# Side-chain preferences of a minibinder against a YhbY family protein

The target is an RNA-binding protein of the YhbY family from Gammaproteobacteria.

Target sequence: MNLTEKHKKQLRKLGHSLKPVVIIAGQGLKETVIDATNEALDAHELIKIRLRAGDRDERKQILESLTEQTAATLVGQIGFTALLFRRNRKKPKIDFAKRS

The starting design is a helical minibinder of 86 residues.

Starting sequence: SEEEARRRLLVYYEAFFDDFVELVVSAAESGYDISEEEANRLIEKFVDRFREVAKEKGFSEELTEKSIKQMRMEMQDAYLYVKDLQ

Co-folded model of the target and the binder:
């Protein structure tokens, strides 16, 4: 799904107060983490994850791999937390109404 | 080992980073507009304290200063991110 920058900003505002629902620790991406992420994205479309592994560069690599494997979009990141978005076409949750 | 030292220092790094984010988020929620100059001063205060703690815990200066380079970048990014949320 192609998100506009306006939609990404809306998602960042919406997701800023979310609590992390997936925590990545230790040695990076395991199958169980990918499965949990897919499950959370299906349930909520917009989720926050916590990265407790690696320095800045390592966290970037983990996020790139995670978004590739889940087909999610990275919409925002502050250091050890990231917001991911993936549309659930069967049961859409988030409505992108025009706002100003 | 060097890898173990990096992992141990990251625990302190994460704590300092989270404290910085909490401070910047609190200011924004209170309606206080932190200027870029103020943010840089705050970042250096956090960096100075982090350096002090790392020295107390026995981390090498080389590893500590490498982490500080990343810390400055990440704290600046966090400040701008929060400012953009309004």
């Amino acid at each position: 799904m192609n998100l506009t920058e306006k939609h990404k900003k809306q998602l960042r505002k919406l997701g800023h107060s979310l609590k992390p629902v997936v925590i990545i620790a230790g040695q990076g991406l395991k199958e169980t983490v990918i499965d949990a992420t897919n499950e959370a994205l299906d349930a909520h479309e917009l989720i926050k994850i916590r990265l407790r592994a690696g320095d800045r560069d390592e966290r970037k690599q983990i996020l790139e791999s995670l978004t590739e494997q889940t087909a999610a979009t990275l919409v925002g990141q502050i250091g050890f937390t990231a917001l991911l978005f993936r549309r659930n076409r069967k049961k859409p949750k988030i409505d992108f109404a025009k706002r100003s | 080992s060097e890898e173990e030292a990096r992992r141990r220092l990251l625990v302190y790094y994460e704590a300092f980073f989270d404290d910085f984010v909490e401070l910047v988020v609190s200011a924004a929620e209170s309606g206080y507009d932190i200027s870029e100059e103020e943010a840089n001063r705050l970042i250096e205060k956090f960096v100075d304290r982090f350096r002090e703690v790392a020295k107390e815990k026995g981390f090498s200066e080389e590893l500590t200063e490498k982490s500080i380079k990343q810390m400055r970048m990440e704290m600046q990014d966090a400040y701008l991110y929060v400012k953009d949320l309004q």

The target site combines a basic helical face (K9, R12, K13, H16), strand and loop residues around I78 and F80, and a highly charged stretch from R50 to R59. The binder meets it with helices 1 and 3. All structures and binding effects described here are computed predictions, and none is a measurement. Each design applies its swaps, always to the binder, to the best design so far, called the incumbent.

## The surface around target F80

The first design combines F17M, Q70N and D84W. F17 rests on target I78, G79 and F80, Q70 hydrogen-bonds to the backbone of target R56, and D84 pairs with target K9. If we introduce these swaps, we see much looser predicted binding. M17 keeps only F80, N70 has no steady partner and W84 merely grazes K9, so nonpolar and polar losses may both contribute.

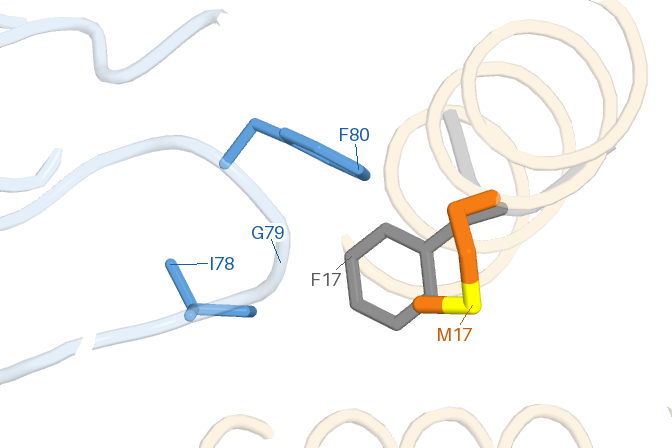
F17M beside target I78, G79 and F80, with the old side chain gray, the new one orange and target residues blue. In every panel, a dashed line is a polar contact in that particular model; some don't hold up in repeat predictions, and the text doesn't count them.

E14Y, F17M and L85H come next. E14 forms salt bridges with target R50 and R52 and, like F17, touches target F80, while L85 lies against target R12, K13 and H16. Following these swaps, the modelled complex is far less stable. No reliable pose emerges, although removing an acid from beside arginines is a plausible cost.

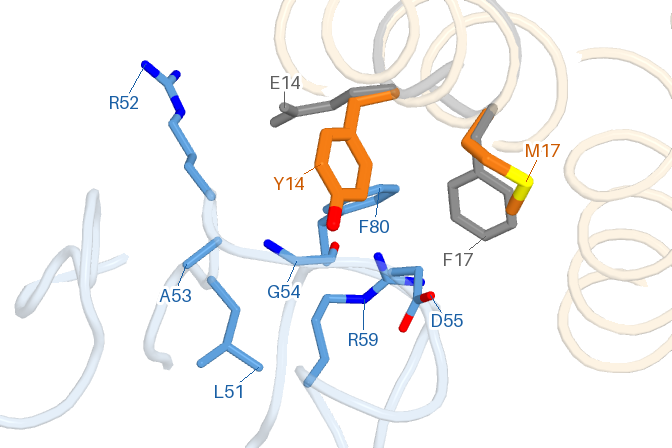
E14Y and F17M near target R52, D55 and F80, with the variant laid onto the earlier pose.

Y13L, D18S and Q70I alter a contact with target F80, a salt bridge to target R50 and the hydrogen bond to target R56, respectively. In this model, they appear to leave the binder worse at binding. L13 still meets F80 and I70 settles on target G54, but S18 has no steady contact. The new nonpolar contact seemingly cannot repay the lost polar ones.

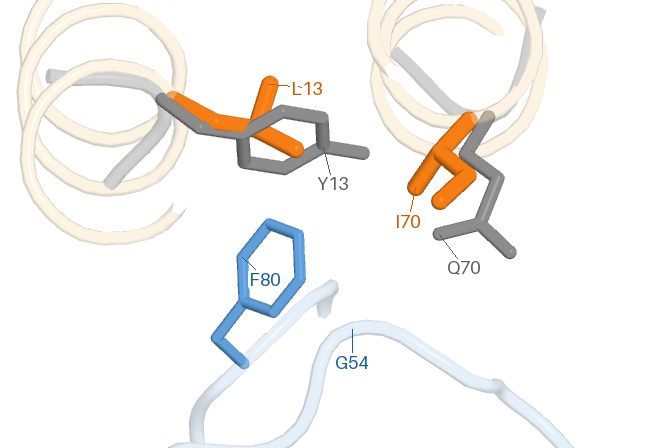
Q70I and Y13L with target G54 and F80, the old binder laid onto the new pose.

## The charged stretch from target R50 to R59

Another design carries R6K, E52R and V82I. R6 pairs with target D55 and E58, binder E52 has no steady partner, and V82 only brushes target I78. If we introduce this set, the prediction is tighter binding, and the design becomes the incumbent. K6 keeps the salt bridges and also packs against D55, while Q70 now leans on target R56. The other swaps add no contact of their own. Lysine may fit the acidic patch better, but its effect is not isolated.

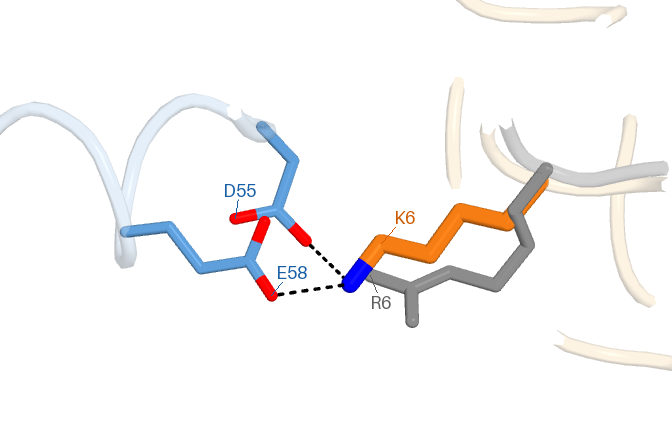
R6K beside target D55 and E58.

In the design with R7Q, E14W and D84E, R7 originally grazes target Q27, E14 pairs with target R50 and R52, and D84 with target K9. Following these swaps, the complex is predicted to be much less stable. Q7 makes no steady contact, W14 rests on R52, and E84 trades its salt bridge for a backbone hydrogen bond to K9. Lost charge pairing is a likely cause.

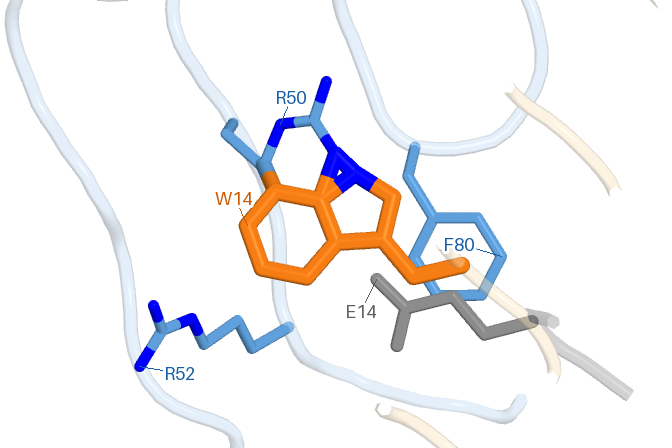
E14W with target R50, R52 and F80.

E14D, Q70E and L85I retain much of each side chain's shape or chemistry. E14 serves target R50 and R52, Q70 sits on target D55 and R56, and L85 covers target R12, K13 and H16. In this model, the binder nevertheless appears far worse at binding. D14 keeps its partners and E70 gains a salt bridge to target R59, but E70 leaves D55, I85 leaves K13, and binder V21 leaves target I78. These shifts explain so large a decline only poorly.

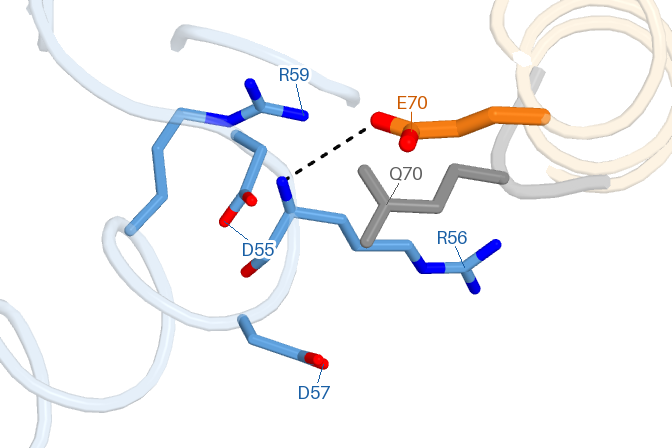
Q70E among target D55, R56, D57 and R59.

## Across the centre of the site

L10A, E14A and Y81I all shrink side chains. L10 lies on target G54 and D55, E14 pairs with the target arginines, and Y81 spans target R12, G76 and I78. If we introduce them, computed binding is much looser. A10 loses touch, A14 retains only target F80 and I81 only I78, while K6 parts from the target's acids. The smaller residues probably cannot reach across the interface.

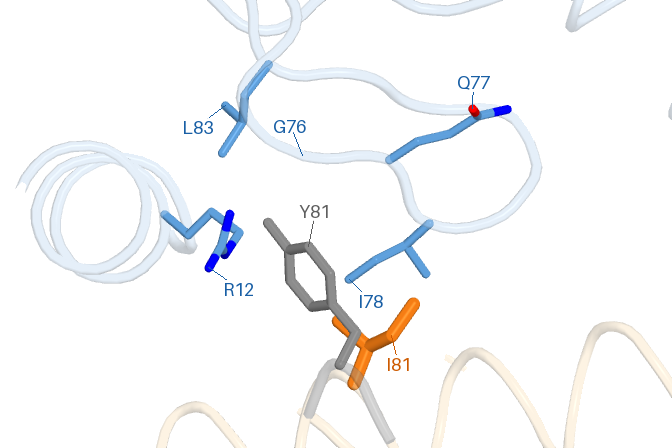
Y81I near target R12, G76, Q77, I78 and L83.

The next design joins L10N, Y13S and A78L. L10 and Y13 cover target G54, D55 and F80, and binder A78 just reaches target I78. Following these swaps, predicted stability falls sharply. The pose is too uncertain to assign contacts, but small polar groups may cover this surface poorly.

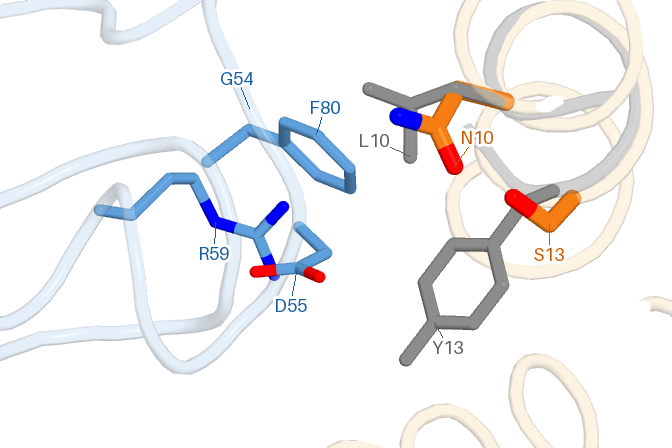
L10N and Y13S near target G54, D55, R59 and F80, with the variant laid onto the earlier pose.

## Target H16 and the neighbouring strand

V25D and M73G change a valine that skims target H16 and a methionine that rests on target R56. In this model, the pair appears to leave the binder better at binding, and this design becomes the incumbent, keeping the earlier R6K, E52R and V82I. D25 packs against H16 and hydrogen-bonds to it, I82 now rests on target I78, and G73 hardly reaches R56. A carboxylate suits histidine and may account for the gain, although neither swap is tested alone.

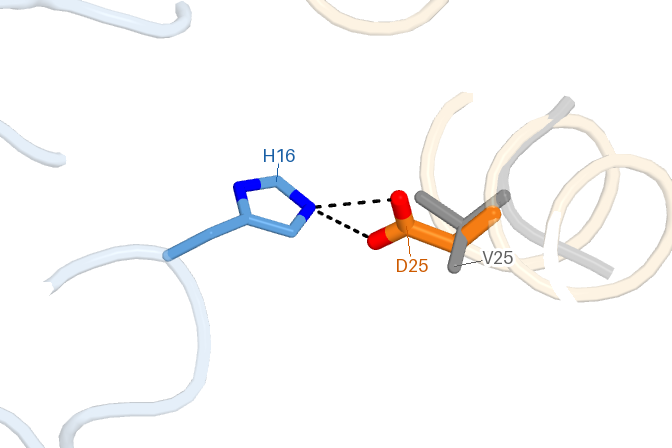
V25D beside target H16.

Q70G, E74T and Y81I all fall in helix 3. Q70 holds target D55 and R56, E74 lies on R56 and pairs with target R59, and Y81 extends from target R12 to I78. If we introduce these swaps, we expect much looser binding. G70 has no steady contact, T74 only grazes the target, and I81 keeps just I78. K6 also loses its partners, suggesting that helix 3 helps position helix 1.

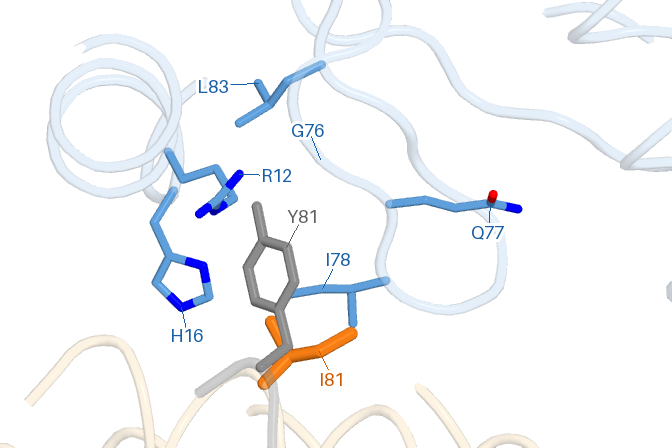
Y81I near target R12, H16, I78 and adjacent residues.

K6V and D25H replace the partner of target D55 and E58 and the hydrogen-bond partner of target H16. Following this pair, the modelled complex is less stable. V6 makes no steady contact, and H25 touches H16 without the hydrogen bond. Binder D84 gains a salt bridge to target R12, apparently too little to offset the polar losses.

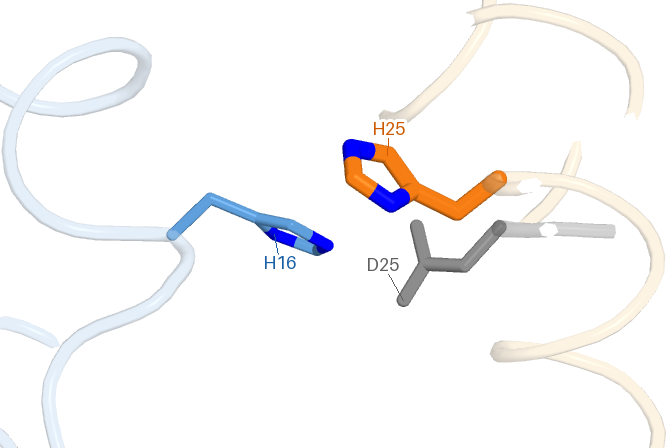
D25H beside target H16.

R7L, D25M and Y81D affect a residue with no steady contact, the bond to target H16, and the ring over target R12, G76 and I78. In this model, they appear to leave the binder much worse at binding. The pose shifts, with D81 pairing with target R56 and K6 leaving its partners. L7 remains unengaged, and M25 only packs on H16. A short acid is probably a poor substitute for the ring's broad surface.

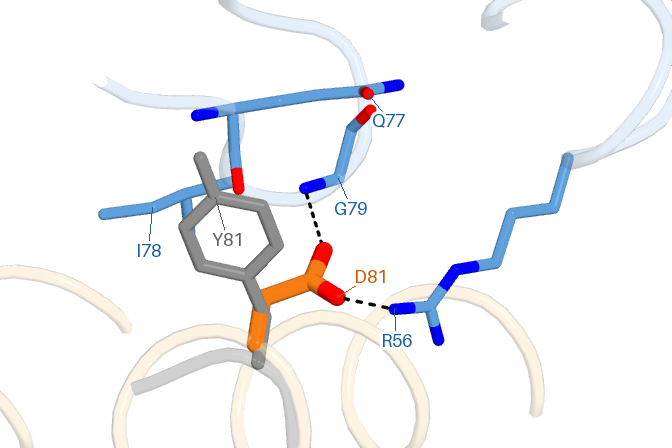
Y81D with target R56, Q77, I78 and G79, the old binder laid onto the new pose.

## Between target R59 and the F80 loop

A further design has K6A, F17W and E74L. K6 pairs with the target's acids, F17 covers target I78 to F80, and E74 engages target R56 and R59. If we introduce these swaps, predicted binding loosens greatly. W17 retains the phenylalanine's partners, but A6 loses contact and L74 turns to target G79 and F80. Lost salt bridges may be responsible, though tryptophan's bulk could also displace V21, which leaves I78.

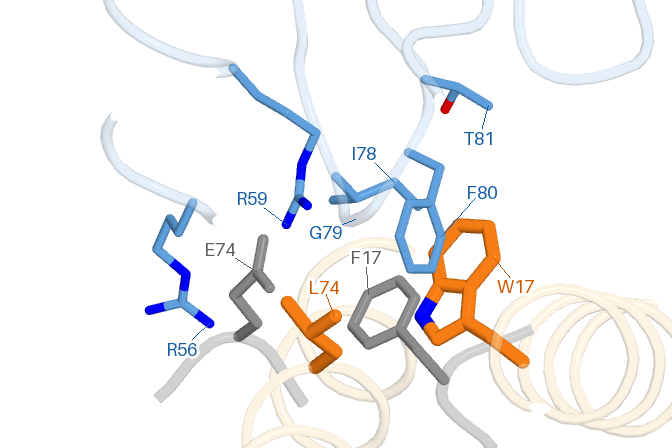
F17W and E74L near target R56, R59, I78 and F80.

F17Y, E74V and Y81L change the rings that meet target I78 and the acid paired with target R59. Following them, the complex is predicted to be far less stable. Without a dependable pose, contacts cannot explain the result.

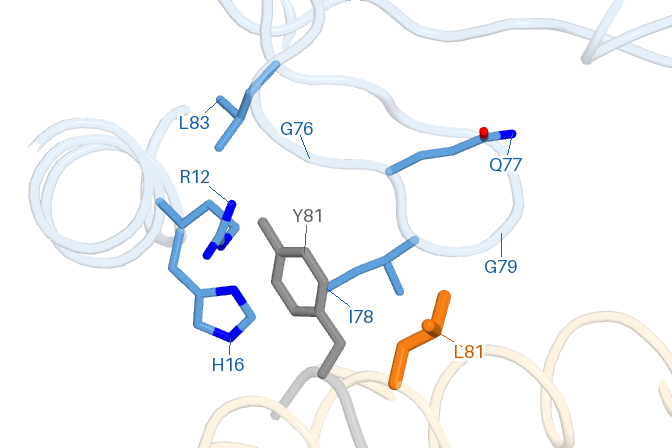
Y81L near target R12, H16, I78 and adjacent residues.

F17N and E74F revisit the contacts with target F80 and R59, alongside D77E, where binder D77 pairs with target R56. In this model, the binder appears much worse at binding. The pose is again unresolved, though a polar group facing F80 and an uncharged ring facing R59 are plausible mismatches.

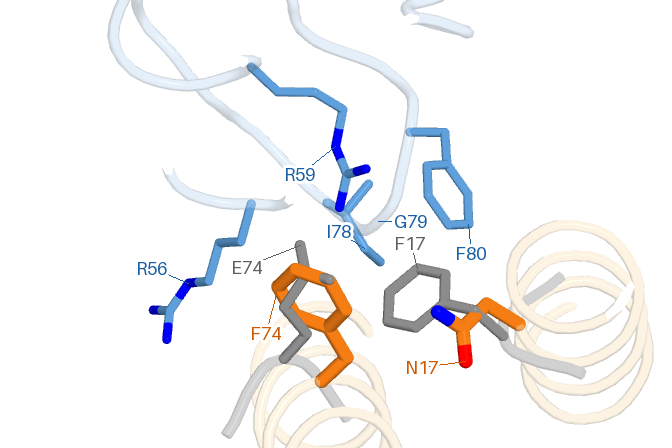
E74F and F17N near target R56, R59, I78, G79 and F80.

Y13A, F17L and D84L remove the rings on target F80 and the acid paired with target K9. If we introduce them, computed binding is far looser. A13 loses contact, L17 keeps target G79 and F80 but not I78, and L84 scarcely meets K9. Thinner coverage and the missing salt bridge probably both matter.

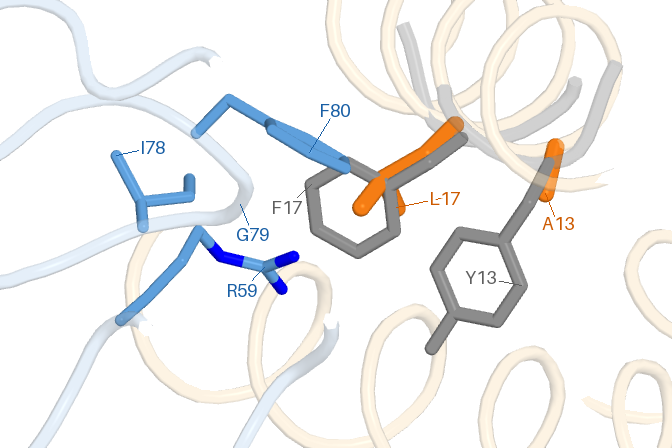
F17L and Y13A near target R59, I78, G79 and F80.

D18Y, Q70E and E74H alter the partners of target R50, R56 and R59, respectively. Following these swaps, the modelled complex is much less stable. Y18 packs on target R50, F80 and T81 without a salt bridge. E70 pairs with R59 but loses its hydrogen bond to R56, H74 only skims the target, and K6 disengages. Added packing seemingly cannot replace this polar network.

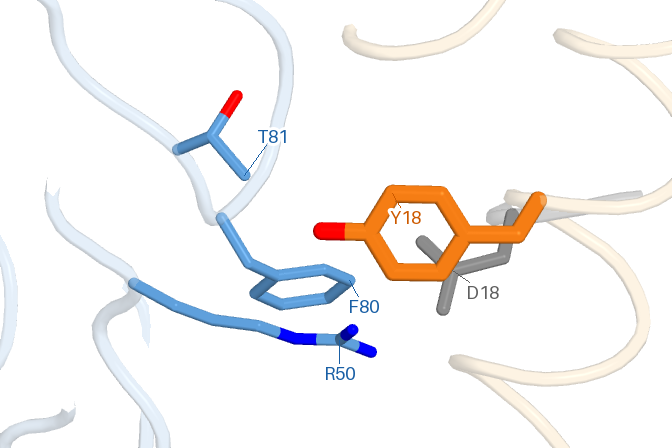
D18Y with target R50, F80 and T81.

## The resulting interface

The best design overall carries R6K, V25D, E52R, M73G and V82I. Its predicted binding is far better than that of the starting design, and its interface is modelled with confidence.

Final sequence: SEEEAKRRLLVYYEAFFDDFVELVDSAAESGYDISEEEANRLIEKFVDRFRRVAKEKGFSEELTEKSIKQMRGEMQDAYLYIKDLQ

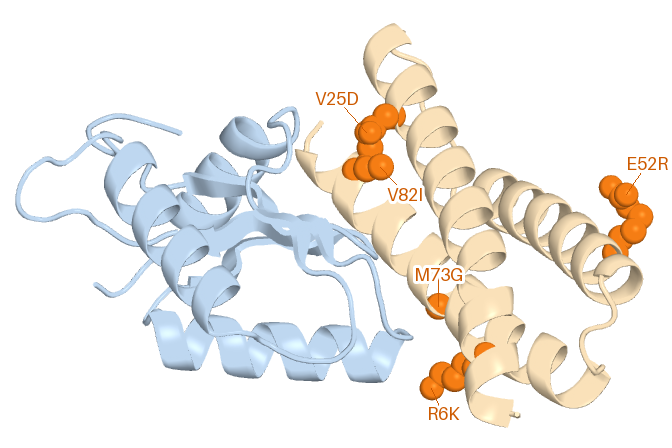
The final complex, with the target pale blue, the binder pale orange and side chains that differ from the start as orange spheres.

Because swaps are always tested in groups, preferences at single positions remain inferences. The predictions favor a nonpolar centre, with binder Y13 and F17 on target F80, and F17, V21, Y81 and I82 around target I78. Leucines at binder positions 10 and 85 cover target G54 and D55 and the target's basic helix, respectively.

Around this centre, they favor matched polar groups. Binder E14 and D18 face target R50, binder D77 and E74 pair with target R56 and R59, and D84 pairs with target K9. Lysine at position 6 meets target D55 and E58, neutral glutamine at 70 bonds to the backbone of target R56, and aspartate at 25 bonds to target H16. Position 73 tolerates glycine, at least alongside D25.

The predictions disfavor shrinking the central rings, replacing paired charges with uncharged groups, and adding an acid at position 70 or 81, even where it gains a salt bridge.